The surface this binder covers is a stretch of beta sheet with an open edge, a largely hydrophobic face and a rim of loops. It belongs to an amino acid adenylation domain-containing protein from Paenibacillus.

Target sequence: DGSIEYLGRIDHQVKIRGYRIELGEVEAQLLTVDGIQKAVVTAWENEDGHKDLCAYIVASESMSLPELRNALQPKLPDYMIPTYVVQLDRFP

Starting minibinder, 87 residues: SGMKIIMNYIDKNGKDRRLEFGESDKKFKELYNQLMKIDRSRDLVEERLAELGGKEEDDEELEELKKEYYKNLKELPKIMKRIIKQQ

The predicted pose of the binder on its target:
Amino acid sequence: DGSIEYLGRIDHQVKIRGYRIELGEVEAQLLTVDGIQKAVVTAWENEDGHKDLCAYIVASESMSLPELRNALQPKLPDYMIPTYVVQLDRFP
Amino acid sequence: SGMKIIMNYIDKNGKDRRLEFGESDKKFKELYNQLMKIDRSRDLVEERLAELGGKEEDDEELEELKKEYYKNLKELPKIMKRIIKQQ
């Protein structure tokens, strides 16, 4: 079996507050959350010059940030949990 | 009753914020179009990776596809900055 497992992932690393973060790992964990169908994560620099993570997701139901954080906390260290979430209900 | 974008974040005061943009909103159109470009360019990279079977070295087509994908990703923070500035 192996052919389907070549649907690869694109690696993308950023550095946030001294941590090297593989954004693909954050995206993969987002996709394990029930109801999320697609995920893109980017670094985002706020007005204070601090970098945070922003997740852009396609999800069937609206999720609050606390709900998403609670789903990710057992799976990711705190510095990998997005603080901004942009959600679409569907994608053509 | 069309498509919408929902933005959730915690503001500087620690308060949960939720913004909503419908299809007629300029902010919806900017984000939606950019996310479509990202999704399409990511699909192309993933298709090429699958064709290569994990043998990525020295493939010029793969590098060009990745370049386009990363270019598209870099536009998202710029769009978000404009949206947040307008709030």

Every structure and effect on binding described here is computed, not measured.

The binder's first strand pairs with the sheet edge at the target's Val85 and Gln87, while two helices cover the face, from the target's Ile10 and His12 across to Trp44 and Leu88. Each step mutates the template, the best design so far, which changes only when a variant outperforms it.

Following mutation of tyrosine 70 to arginine, the predicted complex is less stable. On the second helix, the tyrosine rests against the target's Ile10 and His12 and hydrogen-bonds to the Asp11 backbone. Here arginine only grazes Asp11, and the lost contacts probably explain the decline.

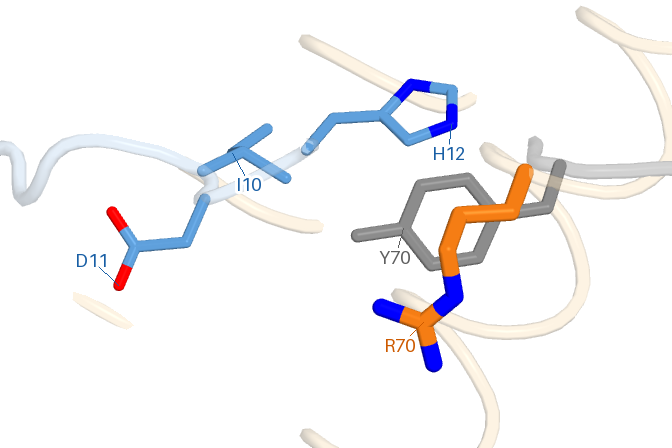
Tyrosine 70 (gray) to arginine (orange), with the target's Ile10, Asp11 and His12 in blue. The close-ups each come from a single predicted structure, whose polar contacts are dashed; the text counts only contacts that most of the models share.

With isoleucine 5 to tyrosine and leucine 76 to lysine, predicted binding goes down sharply. Strand position 5 still meets the target's Leu88, but position 76, on the second helix, leaves the target's Thr42 and Tyr56 for Trp44. Burying a charge on this face is a plausible cost, though neither mutation is tested alone.

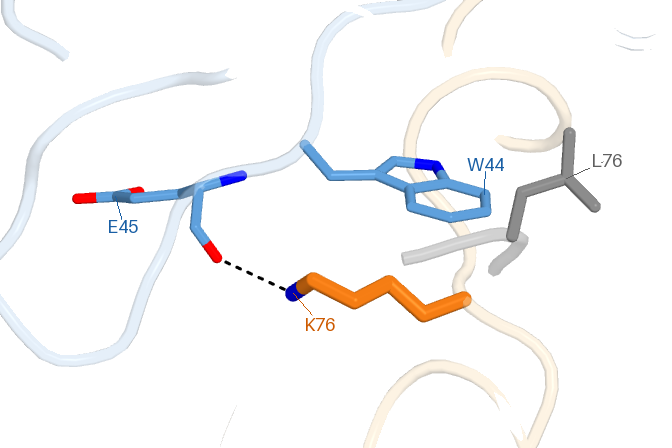
Leucine 76 to lysine near the target's Trp44 and Glu45, with the old binder laid onto the new pose.

Due to the mutation of leucine 73 to isoleucine, the modelled interaction is undermined. This second-helix leucine sits against the target's His12, whereas isoleucine only brushes His12, Val40 and Thr42. Both are hydrophobic and equal in size, so the position of the branch seems to matter.

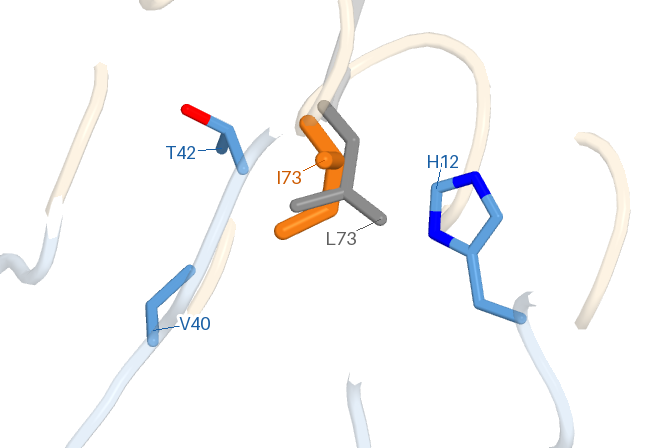
Leucine 73 to isoleucine, with the target's His12, Val40 and Thr42.

Binding after isoleucine 38 to phenylalanine is predicted to be weaker. Either side chain reaches from the first helix to the target's Val40, but the binder's Tyr32 and Asp39 lose packing against the target's Phe91 and Lys38, respectively. The larger ring may nudge the helix.

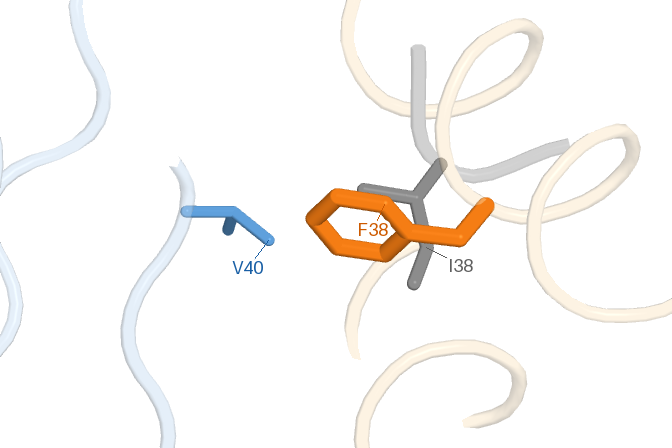
Isoleucine 38 to phenylalanine beside the target's Val40.

Given leucine 73 to tyrosine, computed binding drops steeply. Tyrosine keeps the target's His12, adds Leu23, Val40, Val41 and Thr42, and hydrogen-bonds to Glu27 and the Val41 backbone. These gains do not explain the result; perhaps the ring crowds a space that fits leucine.

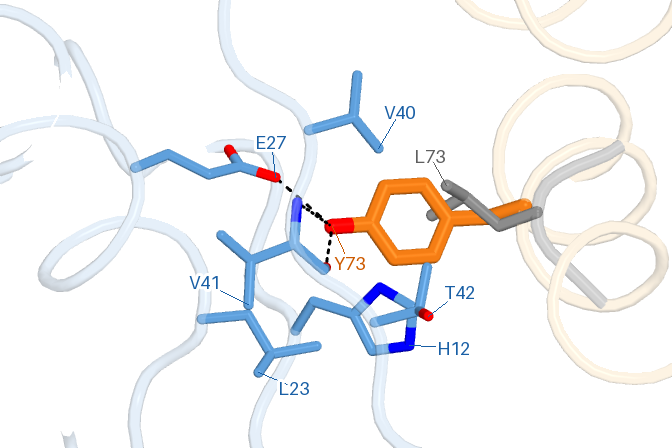
Leucine 73 to tyrosine among the target's His12, Leu23, Glu27, Val40, Val41 and Thr42.

Following isoleucine 6 to alanine and isoleucine 38 to proline, the modelled complex is much less stable. Alanine preserves the strand's backbone hydrogen bond with the target's Gln87, while proline gives up the contact with the target's Val40. Proline lacks an amide hydrogen and may distort the first helix, although its share of the loss is not isolated.

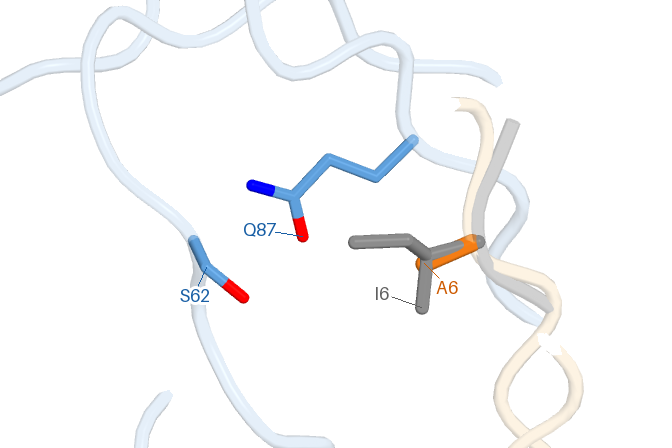
Isoleucine 6 to alanine, with the target's Ser62 and Gln87.

With aspartate 16 to asparagine, predicted binding goes up. The aspartate, on the second strand, has no lasting partner on the target; asparagine settles against the target's Pro66, plausibly because a neutral amide is easier to shield from water. Elsewhere, the binder's Met3 gains the target's Leu88 and Pro92, and its Lys4 pairs backbones with the target's Asp89. This variant becomes the template.

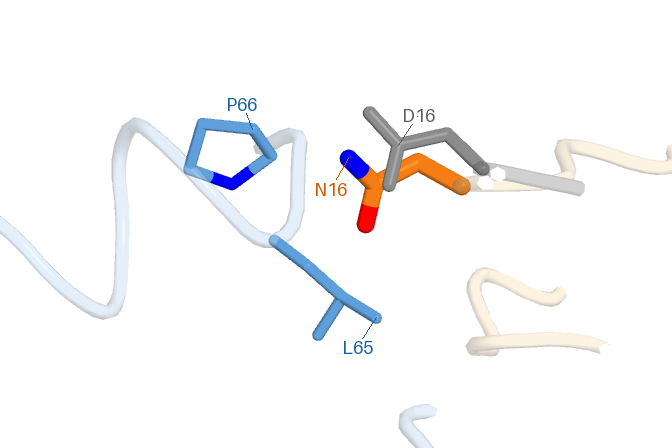
Aspartate 16 to asparagine beside the target's Leu65 and Pro66.

Due to lysine 4 to phenylalanine and tyrosine 32 to valine, the predicted interaction is severely undermined. In the N-terminal loop, phenylalanine leans on the target's Asp89 and keeps a hydrogen bond to it, but the backbone pairing disappears. Valine, on the first helix, retains the target's Leu88 and Pro92. The lost pairing may contribute, but either mutation could be responsible.

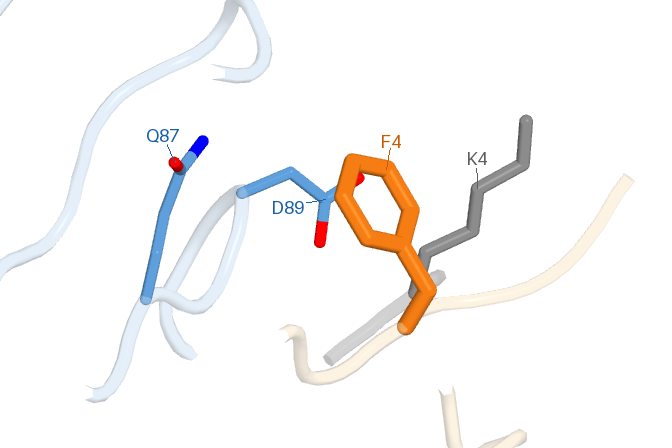
Lysine 4 to phenylalanine, with the target's Gln87 and Asp89.

Binding after glutamate 56 to leucine and leucine 73 to phenylalanine is computed to be far weaker. Loop position 56 loses only a glancing contact with the target's Arg9. The template's Leu73 lies on the target's Val40 and Thr42, and phenylalanine also reaches His12, Leu23 and Val41. The resemblance to the earlier tyrosine suggests that an aromatic ring is too bulky here.

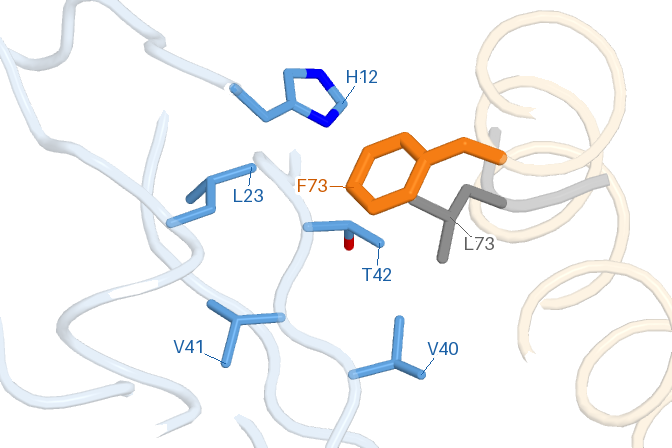
Leucine 73 to phenylalanine among the target's His12, Leu23, Val40, Val41 and Thr42.

Given tyrosine 32 to glutamate and isoleucine 84 to leucine, expected binding stays roughly level. Position 32 trades packing against the target's Leu88 and Pro92 for a salt bridge with Arg90. Position 84, late in the second helix, keeps the target's Trp44 but loses the target's Tyr84. The charge pair may offset the lost packing, and neither mutation is retained.

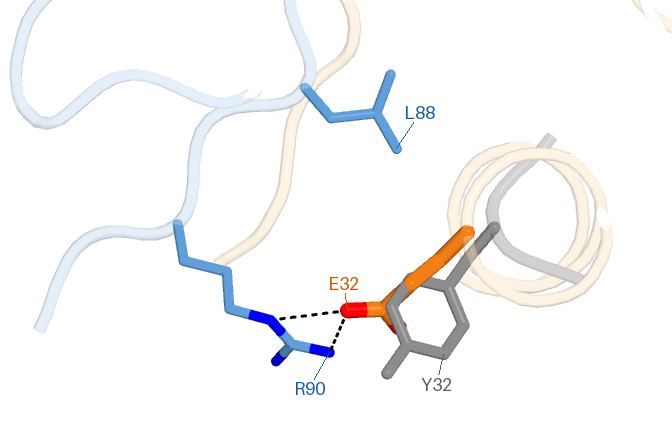
Tyrosine 32 to glutamate near the target's Leu88 and Arg90, with the old binder laid onto the new pose.

Following asparagine 8 to leucine and tyrosine 32 to phenylalanine, the predicted complex is more stable. On the first strand, leucine gives up a hydrogen bond to the target's Met63 backbone, keeps the Leu65 contact and the pairing with Val85, and adds packing against Ser64 and Val85. Phenylalanine covers the target's Leu88 and Pro92 as tyrosine does. Both put nonpolar groups in largely nonpolar surroundings, so either may help, and both enter the template.

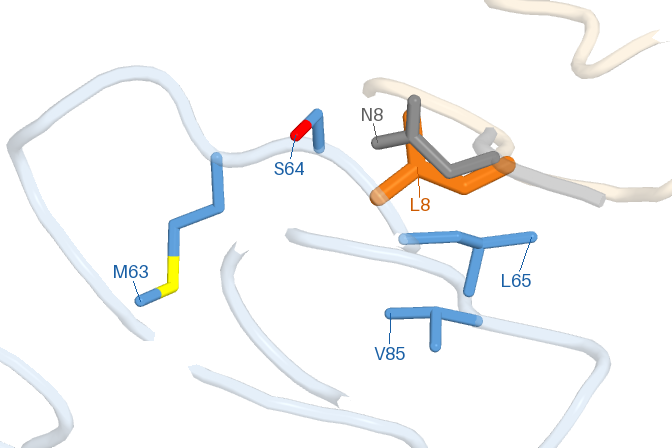
Asparagine 8 to leucine, with the target's Met63, Ser64, Leu65 and Val85.

With lysine 4 to methionine and leucine 35 to methionine, modelled binding more or less stays put. Position 4 keeps its hydrogen bonds to the target's Asp89, which come from the backbone. Position 35, on the first helix, holds the target's Tyr56 and Val86 and adds Leu88, apparently an even exchange of hydrophobic side chains. The template stands.

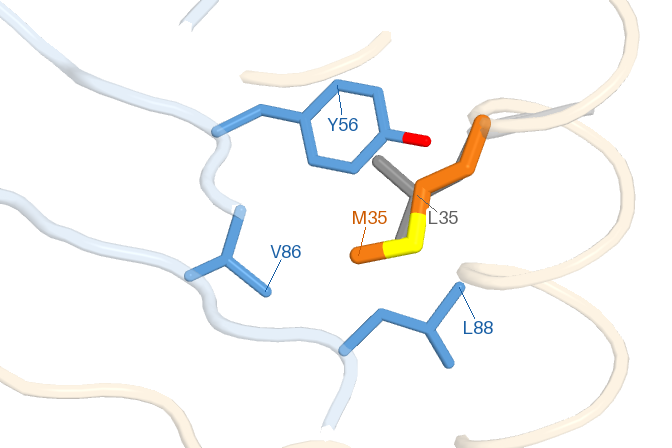
Leucine 35 to methionine, with the target's Tyr56, Val86 and Leu88.

Lysine 85 to glutamine leaves the predicted interaction essentially undisturbed. Near the end of the second helix, lysine only skims the target's Glu47, and glutamine has no persistent contact. The opposite charges seem to contribute little, and the mutation is not kept.

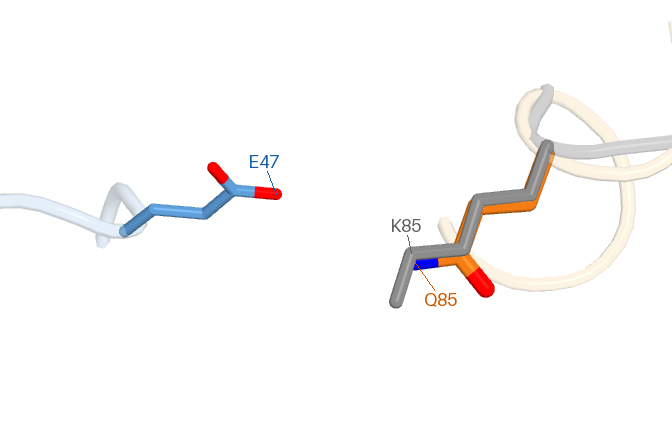
Lysine 85 to glutamine near the target's Glu47.

Binding after tyrosine 70 to arginine and proline 77 to valine is predicted to be about the same. Unlike in the first step, arginine preserves both the hydrogen bond to the target's Asp11 backbone and the packing against His12, which may be why it is tolerated. Valine, on the second helix, keeps the target's Trp44 but loses Thr42. Either the valine or the altered template could account for the arginine's different behavior. Neither mutation is carried forward.

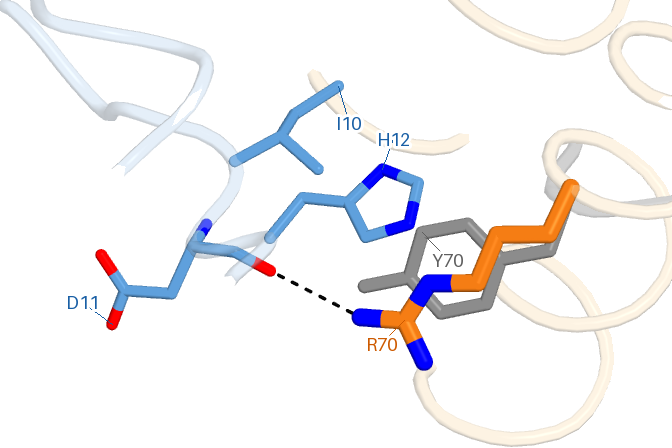
Tyrosine 70 to arginine, with the target's Ile10, Asp11 and His12.

Given proline 77 to leucine, computed binding stays about level. Leucine retains the target's Thr42 and Trp44 and adds Cys54, while the binder's Tyr70 loses its bond to the target's Asp11 and its Leu76 leaves the target's Val86. Gains and losses may cancel, and the template keeps proline.

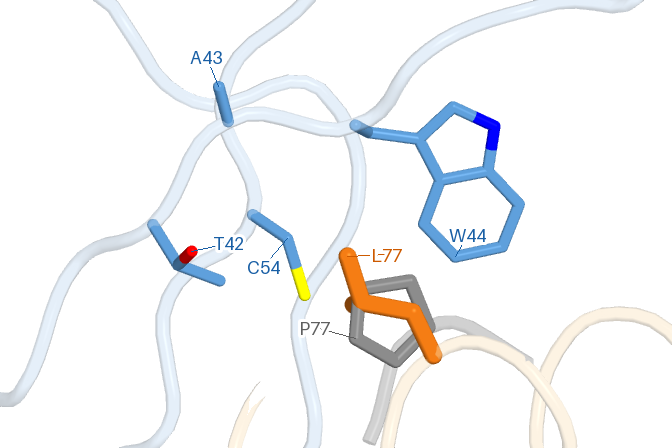
Proline 77 to leucine, with the target's Thr42, Ala43, Trp44 and Cys54.

Following isoleucine 6 to threonine, the modelled complex is about equally stable. Packing against the target's Gln87 disappears, but the backbone hydrogen bond survives. Threonine is also beta-branched and probably supports the strand just as well. The template is unchanged.

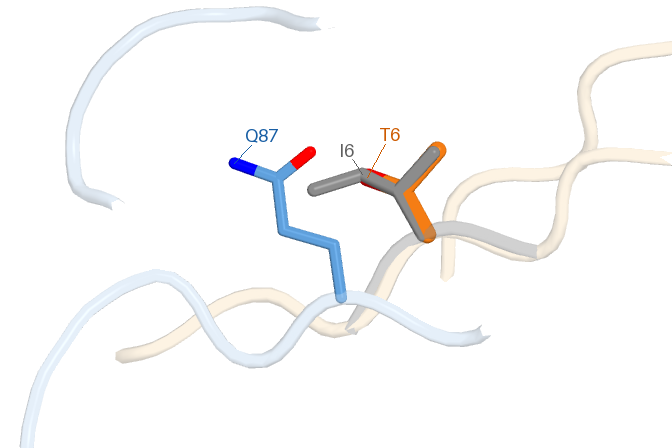
Isoleucine 6 to threonine beside the target's Gln87.

The best design carries aspartate 16 to asparagine, asparagine 8 to leucine and tyrosine 32 to phenylalanine. Its interface is modelled with confidence, and it is predicted to bind far better than the starting design.

Final sequence: SGMKIIMLYIDKNGKNRRLEFGESDKKFKELFNQLMKIDRSRDLVEERLAELGGKEEDDEELEELKKEYYKNLKELPKIMKRIIKQQ

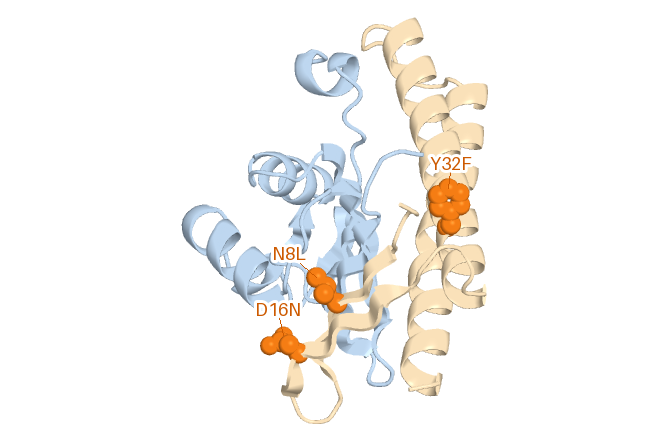
The final complex, with the target pale blue, the binder pale orange and the mutated side chains as orange spheres.

Against this target, the predictions favor a binder whose backbone at positions 4, 6 and 8 pairs with the target's Asp89, Gln87 and Val85. They prefer neutral asparagine to aspartate at 16, beside the target's Pro66, and they favor leucine at 8 together with phenylalanine at 32.

Across the sheet face, they favor aliphatic side chains on the helices: leucine or methionine at 35, isoleucine at 38, and leucine at 73 and 76. The binder's Met80 and Ile84 cover the target's Trp44, its Asp39 and Arg42 form salt bridges with the target's Lys38 and Glu27, and position 70 suits a side chain that reaches the target's Asp11 and His12. Positions 77 and 85 tolerate the changes tried.

The predictions disfavor aromatic rings at 38 and 73 and isoleucine at 73. On the evidence of paired mutations only, they also argue against proline at 38, lysine at 76, and phenylalanine at 4 combined with valine at 32. On this face, a matching shape appears to count for more than added contacts.